The target was an acyl-CoA thioesterase from Actinomycetota, a member of a class of enzymes that hydrolyse acyl-CoA thioesters. The site was a largely helical surface, with exposed hydrophobic side chains among charged ones, bordered by strands and a loop.

Target sequence: MTTFVHRLRVRYSECDQQGVVFNGQYLFFYDVAFTELFRDRIGPYPEIVERGYDLVVAEARLRFVEGARFDEELDIEVPVEHLGTTSMIVRPVFRVGERLIADGEVRHVFVDPKTLTKTPMPDDFREALSR

Starting binder, a nanobody (VHH): EVQLVESGGGLVQPGGSLTLSCAASGFTVSSAGMAWYRQAPGKKRELVAGVGQTGIIVYMDSVKGRFTISRDNAKNSVYLQMNSLRAEDTAVYYCAAQLAASGGFDYWGQGTLVTVSS

Computed backbone of the complex, before any changes:
Amino acid sequence: MTTFVHRLRVRYSECDQQGVVFNGQYLFFYDVAFTELFRDRIGPYPEIVERGYDLVVAEARLRFVEGARFDEELDIEVPVEHLGTTSMIVRPVFRVGERLIADGEVRHVFVDPKTLTKTPMPDDFREALSR
Amino acid sequence: EVQLVESGGGLVQPGGSLTLSCAASGFTVSSAGMAWYRQAPGKKRELVAGVGQTGIIVYMDSVKGRFTISRDNAKNSVYLQMNSLRAEDTAVYYCAAQLAASGGFDYWGQGTLVTVSS
Repeated sequence: MTTFVHRLRVRYSECDQQGVVFNGQYLFFYDVAFTELFRDRIGPYPEIVERGYDLVVAEARLRFVEGARFDEELDIEVPVEHLGTTSMIVRPVFRVGERLIADGEVRHVFVDPKTLTKTPMPDDFREALSR
Repeated sequence: EVQLVESGGGLVQPGGSLTLSCAASGFTVSSAGMAWYRQAPGKKRELVAGVGQTGIIVYMDSVKGRFTISRDNAKNSVYLQMNSLRAEDTAVYYCAAQLAASGGFDYWGQGTLVTVSS
């Protein structure tokens, strides 16, 4: 079983004057990596929303160890730690090569996109996200 | 063709409020990461607020509690509600979109000027 990893290159707009990534930017990096996990296992996230399934972030926590810098390649590990009835927990890890940049925990809740009320995760999503 | 058009900037007194709007075309805002950046004279553009494709929301520390980002999918637009404005909020504000798996904000509007002055 292999943890999903998304790689991206740090761009200038994501960095401060010293070329170091702003801490808040890691949540955007995570957002990209999370939607790419869905693309890999289920399908493009916009199509999932159009079919009546969406997620909201109930809780997000990141620990920042060391700043990534302009032009570095950032690997974002997206291990799914828990699949509950309506929720899932991901423990992202951000690395540049062997350097640990940041890690955290994000709890997502499945919702009806029209009402924003909790809804059970479909069985096929559960199966796809368990691989 | 992707386009982002900002509006709502202007002159406002300290403590006042403004709402910035970003009208998007060529893509659906719900399918993208959307952000507001700002650039004061002589400074680098800095992230002010953003909303990810999955609904994750980010604010810079100095605006947290004062600014609110939101999306209106029906109007294909993103808003920045700015309250309790301060002189240091004076800048050109840019709407930006992140459409690619590369993670970058590759699409930018032309900007709208906000001046906070007594």

All structures and outcomes described here were computed predictions, and none was tested by experiment. Residues are numbered sequentially along each chain, not by an antibody scheme.

In the starting model, binder Leu47, Val58 and Phe105 gathered around target Phe28. In the binder's CDR2 loop, Gln53 and Thr54 hydrogen-bonded to target Asp31, while Ile56 lay against a patch that included target Leu27. Asp106 in CDR3 formed a salt bridge with target Arg11, and framework Lys44 hydrogen-bonded to the backbone of target Tyr12 and Cys15. Each trial mutated the best design so far, called the baseline, and was compared with it.

## Trial 1: Position 103

With Gly103Asp in CDR3, the modelled interface improved. The glycine had only grazed the target, whereas the aspartate hydrogen-bonded to target His6 and rested against Leu8. Giving the loop a polar attachment to this strand probably accounted for the gain. Elsewhere, binder Ala100 met target Pro46, while binder Gln53, Ile56 and Gln98 lost some packing. The variant became the baseline.

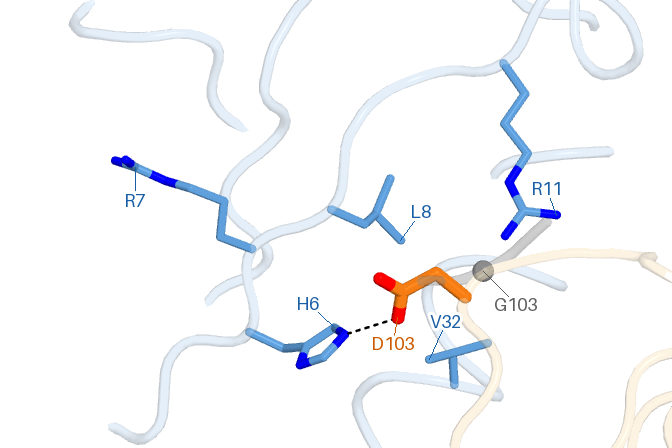
Gly103Asp beside target His6, Leu8 and Arg11, with the old side chain in gray, the new one in orange and target residues in blue. Only one of the repeated predictions is pictured each time, with dashes for its possible hydrogen bonds; the text goes by what most predictions agree on, which may be fewer bonds.

## Trial 2: Positions 58 and 103

Val58Phe/Asp103Gly made the modelled interface deteriorate. In CDR2, Val58 had touched target Gly24, Leu27 and Phe28, but the larger phenylalanine lost the contact with Phe28. The return to glycine also removed the hydrogen bond to target His6. That reversal could have explained the decline by itself, so the cost of the phenylalanine remained uncertain. The baseline was kept.

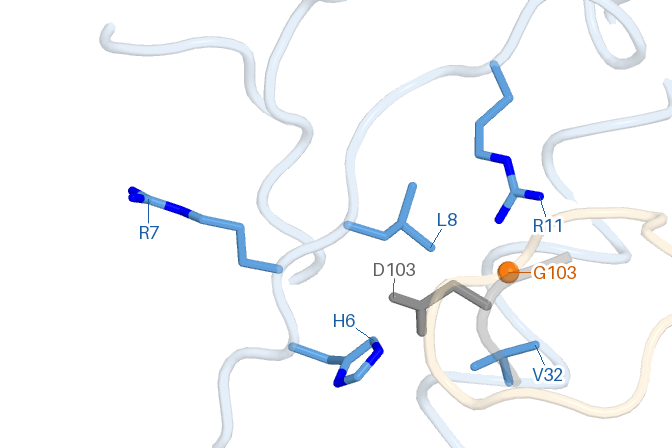
Asp103Gly near target His6, Leu8 and Val32.

## Trial 3: Positions 51, 58 and 103

After Val51Ile/Val58Gln/Asp103Glu, the modelled interface deteriorated sharply. The binder could not be placed reliably, leaving only the old contacts to interpret. Val51 in CDR2 had just brushed target Phe28, and Val58 had occupied a hydrophobic patch that a polar glutamine might suit poorly. Glutamate preserved the charge at binder position 103 but may have been too long for the bond to target His6. These effects could not be separated, and all three mutations were dropped.

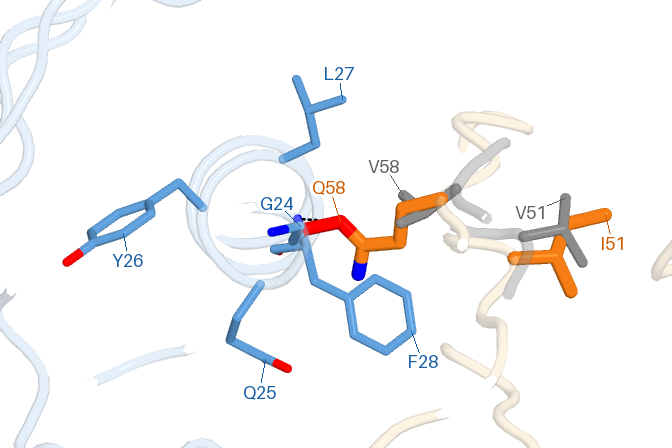
Val58Gln and Val51Ile beside target Gly24, Leu27 and Phe28.

## Trial 4: Positions 31 and 101

Ser31Thr/Ala101Asp improved the modelled interface. In CDR1, threonine lay against target Pro46, as serine had. In CDR3, Ala101 had skimmed target Glu36 and Arg39, and the aspartate stayed in light contact with Arg39 alone. An extra methyl group beside a proline, or a negative charge near an arginine, might have helped, but the contacts offered no clear explanation. Both mutations entered the baseline.

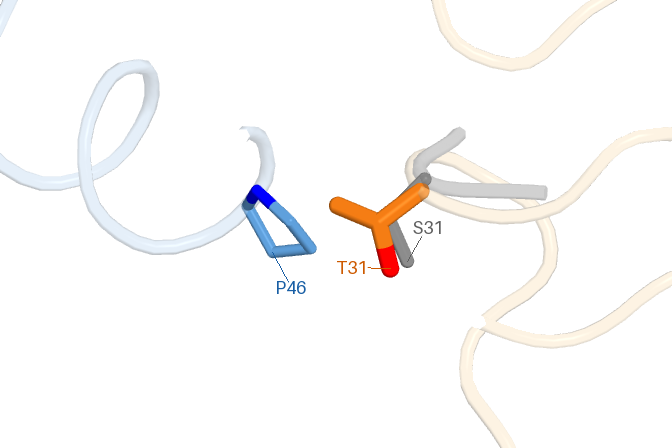
Ser31Thr next to target Pro46.

## Trial 5: Position 105

The modelled interface deteriorated severely with Phe105Pro in CDR3. The phenylalanine had packed against target Phe28, and without it no dependable binding arrangement emerged. Proline both removes the aromatic ring and restricts the backbone, so lost packing, a distorted loop or both could have been responsible. The baseline retained Phe105.

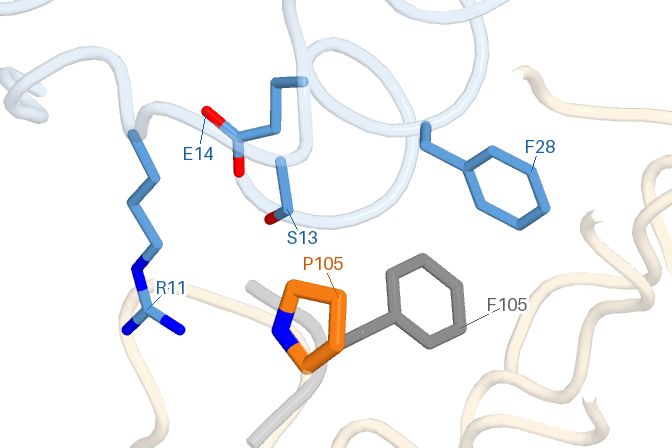
Phe105Pro, with the variant laid onto the earlier design's pose, near target Arg11, Glu14 and Phe28.

## Trial 6: Positions 102 and 103

Under Ser102Gly/Asp103Gly, the modelled interface deteriorated. Binder Ser102 had made only glancing contacts, and its replacement gained a backbone hydrogen bond to target Glu36. However, Gly103 gave up target His6 and Leu8, and binder Lys44 lost its packing against target Asp16. The new bond apparently did not repay these losses, and a run of glycines may also have loosened CDR3. Neither mutation was kept.

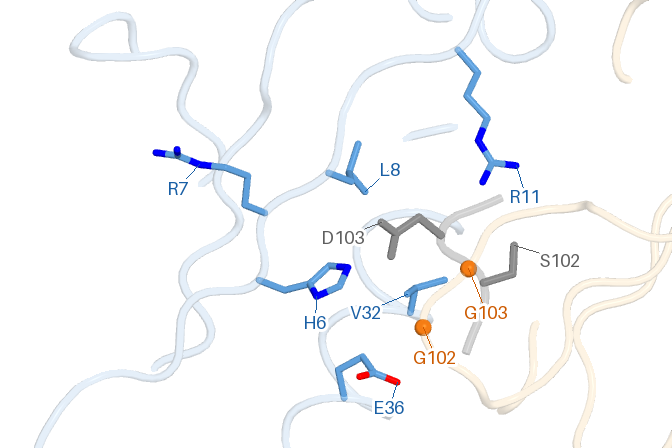
Asp103Gly and Ser102Gly with target His6, Leu8 and Glu36.

## Trial 7: Position 98

Gln98Arg left the quality of the modelled interface essentially unchanged. This CDR3 glutamine had scarcely reached target Phe28 and Val32, whereas arginine packed against Val32 and formed a salt bridge with target Asp31. Binder Gln53 also regained contact with target Tyr45. Pairing charges requires stripping water from them, which may be why the added contacts brought no net benefit. The baseline stayed as it was.

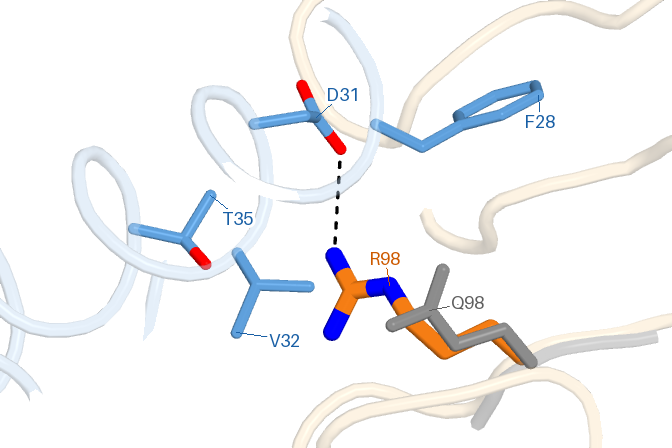
Gln98Arg beside target Phe28, Asp31 and Val32.

## Trial 8: Positions 58, 101 and 103

Val58Phe/Asp101Thr/Asp103Arg caused a large deterioration in the modelled interface. Binder Phe58 touched target Asn23 and Gly24, abandoning Leu27 and Phe28, and binder Thr101 made no consistent contact. Arg103 formed a salt bridge with target Glu14 and a hydrogen bond to the backbone of target Arg9, but it lost the His6 bond and brought positive charge close to target Arg11. Repulsion and poorer hydrophobic packing plausibly outweighed the gains, and the variant was discarded.

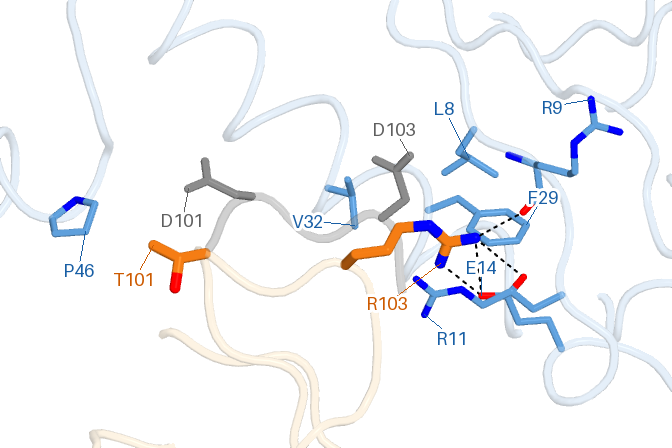
Asp103Arg and Asp101Thr with target Leu8, Arg9, Arg11 and Glu14.

## Trial 9: Positions 53 and 102

With Gln53Leu/Ser102Gly, the modelled interface deteriorated markedly. Leucine kept the CDR2 backbone bond to target Asp31 and the contact with Thr35, and it added target Tyr45. Meanwhile, binder Thr54 exchanged packing on target Tyr45 for Asp31, and binder Thr31 lost target Pro46. Binder position 102 remained at the fringe of the interface. These modest shifts did not explain so large a decline, although greater CDR3 flexibility was one possibility. The baseline was retained.

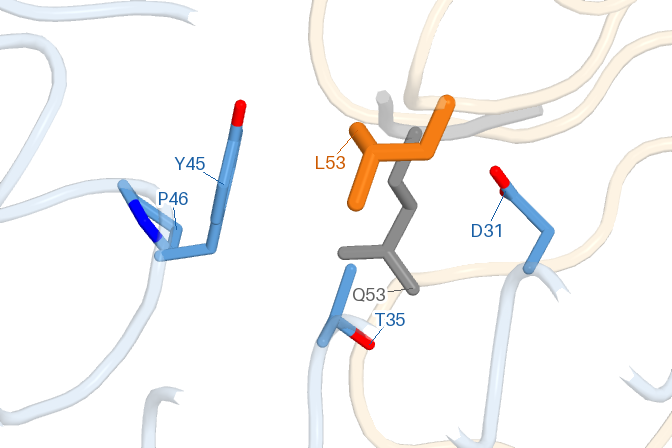
Gln53Leu near target Asp31, Thr35 and Tyr45.

## Trial 10: Positions 35 and 53

Ala35Tyr/Gln53Thr led the modelled interface to deteriorate steeply. No trustworthy complex was predicted. The small Ala35 of CDR1 had sat just within reach of target Phe28, so a tyrosine may have crowded that cluster. Threonine, which branches close to the main chain, could also have disturbed the backbone bond from binder position 53 to target Asp31. Neither mutation was carried forward.

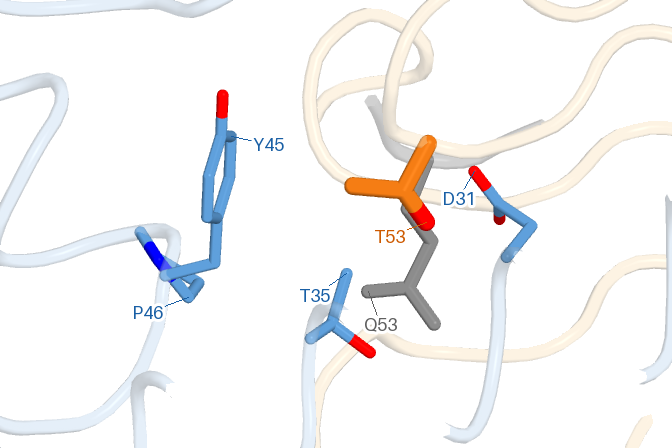
Gln53Thr beside target Asp31, Thr35 and Tyr45.

## Trial 11: Positions 103 and 105

The modelled interface deteriorated greatly after Asp103Gly/Phe105Asn. The pair removed the side chains that had engaged target His6, Leu8 and Phe28, and the binder's placement became uncertain. Asparagine lacks proline's backbone restriction, so the resemblance to Trial 5 suggested a need for the phenylalanine ring itself, though the loss of Asp103 clouded that inference. The baseline stood.

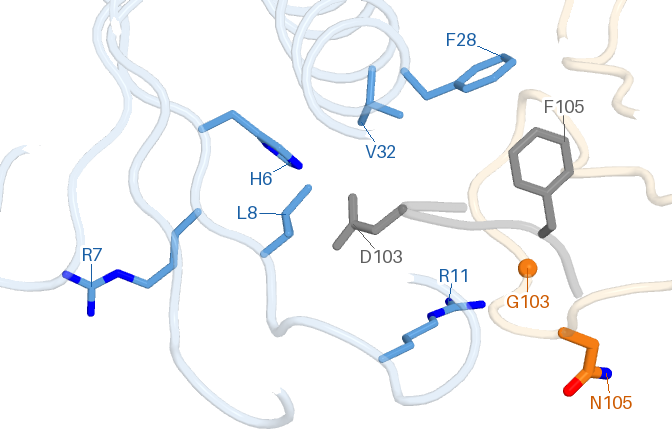
Asp103Gly and Phe105Asn, with the variant laid onto the earlier design's pose, near target His6, Leu8 and Phe28.

## Trial 12: Positions 31 and 103

Thr31Met/Asp103Trp brought a severe deterioration of the modelled interface. The prediction did not settle on a reliable orientation. Methionine replaced a compact contact with target Pro46 by a long, flexible chain, and tryptophan replaced the small acidic partner of target His6 by a bulky ring system. Either might have been too large for its place, and both were rejected.

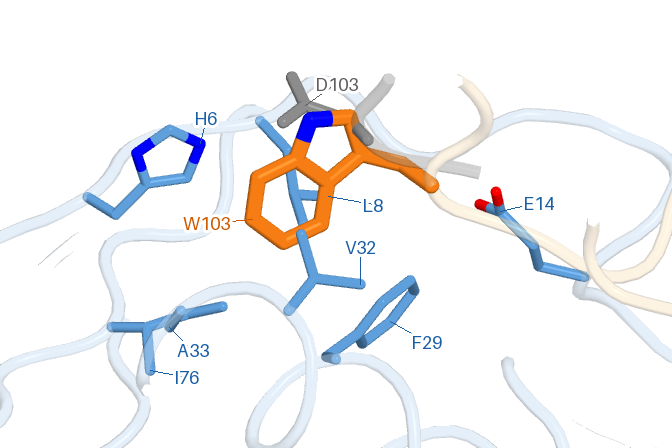
Asp103Trp among target His6, Leu8, Phe29 and Val32.

## Trial 13: Positions 53, 57 and 98

With Gln53Leu/Ile57Leu/Gln98Arg, the modelled interface improved. Leu53 kept its backbone bond to target Asp31 and added hydrophobic packing against target Tyr45. Arg98 again paired with target Asp31 and lay against Val32. In CDR2, Leu57 brushed target Leu27, where isoleucine had made no stable contact, and binder Ala35 now packed against target Phe28.

Gln98Arg alone had been neutral, and Gln53Leu had fared badly alongside Ser102Gly. The benefit therefore seemed to come from Ile57Leu or from the mutations acting together. All three joined the baseline.

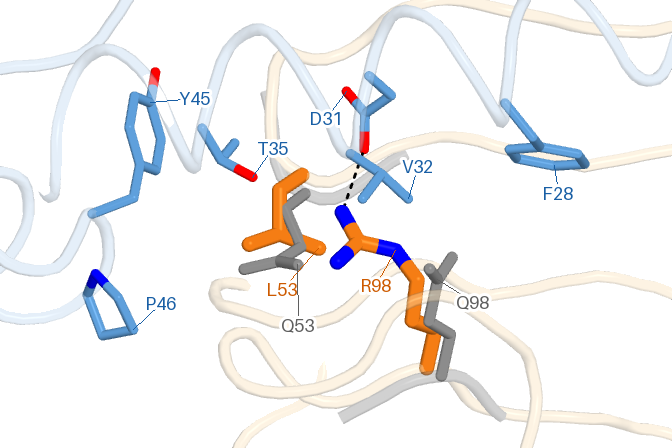
Gln53Leu and Gln98Arg with target Asp31, Val32, Thr35 and Tyr45.

## Trial 14: Positions 98, 102 and 104

Arg98Phe/Ser102Val/Gly104Gln made the modelled interface deteriorate substantially. Phe98 packed against target Phe28 and Val32 but could not replace the salt bridge to Asp31, and binder Val102 found no lasting partner. Gln104 gained hydrogen bonds to target Arg11, Glu14 and the Arg9 backbone. Elsewhere, binder Ala35 lost target Phe28, and binder Thr31 lost target Val49. The missing charge pair or a reshaped CDR3 may have cost more than the new bonds supplied. The baseline was kept.

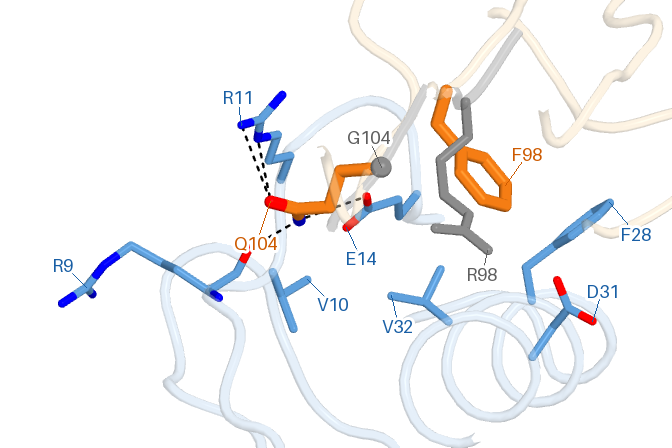
Gly104Gln and Arg98Phe near target Arg11, Glu14, Phe28 and Asp31.

## Trial 15: Positions 98 and 106

Following Arg98Tyr/Asp106Gln, the modelled interface deteriorated sharply. Tyrosine lay against target Phe28 and Val32 and offered Asp31 a hydrogen bond in place of a salt bridge. Glutamine lost the pairing with target Arg11, and binder Ala100 lost a backbone bond to target Arg39. Removing two complementary charges at once was a likely cause, though their shares were unknown. Neither mutation was adopted.

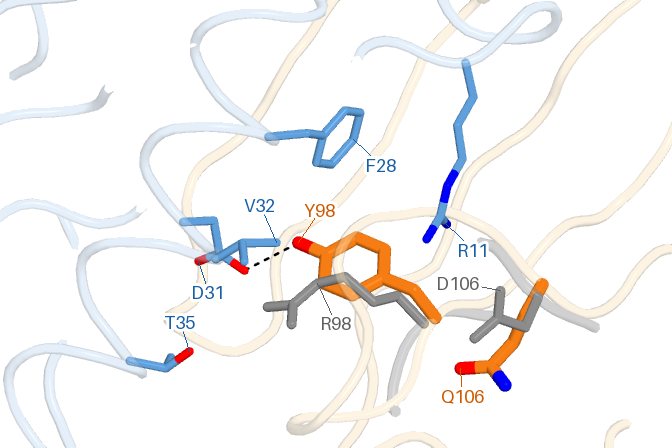
Arg98Tyr and Asp106Gln with target Arg11, Phe28 and Asp31.

## Trial 16: Positions 53 and 106

Leu53Tyr/Asp106Glu produced a large deterioration in the modelled interface. Tyrosine kept the backbone bond to target Asp31 and the contact with Thr35 but lost target Tyr45. Glutamate still formed the salt bridge with target Arg11. Both larger side chains may have fitted less comfortably, but the contacts alone did not account for the size of the decline. The baseline was unchanged.

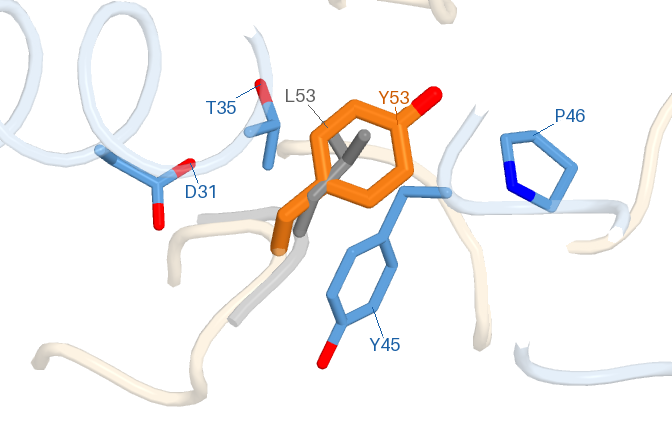
Leu53Tyr beside target Asp31, Thr35 and Tyr45.

## The resulting design

The best design came from Trial 13 and carried Ser31Thr/Gln53Leu/Ile57Leu/Gln98Arg/Ala101Asp/Gly103Asp. Its modelled interface was greatly improved over the start and was predicted with confidence.

Final sequence: EVQLVESGGGLVQPGGSLTLSCAASGFTVSTAGMAWYRQAPGKKRELVAGVGLTGILVYMDSVKGRFTISRDNAKNSVYLQMNSLRAEDTAVYYCAARLADSDGFDYWGQGTLVTVSS

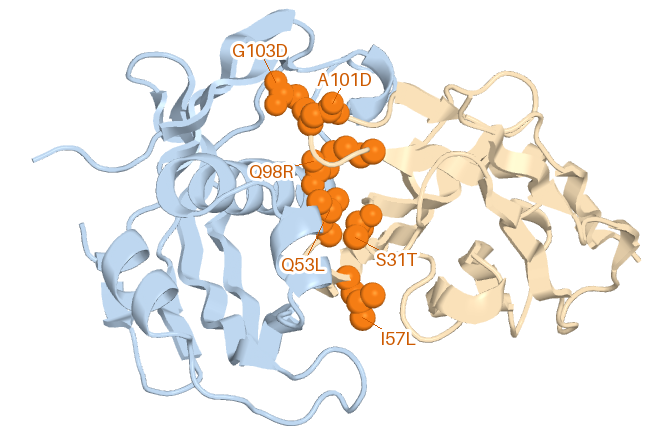
The whole final complex, with the target in pale blue, the binder in pale orange and side chains that differ from the start as orange spheres.

The predictions favored a hydrophobic centre around target Phe28, supplied by binder Ala35, Leu47, Val58 and Phe105, with Ile56 on neighbouring target Leu27. The aromatic residue at 105 had the most direct support. A small residue at 35 and a compact hydrophobic one at 58 were suggested only by combined mutations.

Around that centre, they favored matched polar partners: binder Asp103 for target His6, Asp106 for target Arg11, and Thr54 with the CDR2 backbone for target Asp31. Binder Lys44 held the target backbone at Tyr12 and Cys15 but was never varied. Arg98, facing target Asp31, was favored in company with Leu57 and with Leu53 against target Tyr45, while binder Thr31 and Asp101 were favored as a pair.

The predictions disfavored proline at binder position 105 and glycine at 103. They also disfavored combinations that added bulk at 35 or 58, placed glycine at 102, put a large or positive residue at 103, or removed the charges at 98 and 106. Extra contacts were generally a poor trade when they came at the expense of the packing around target Phe28 or an existing salt bridge.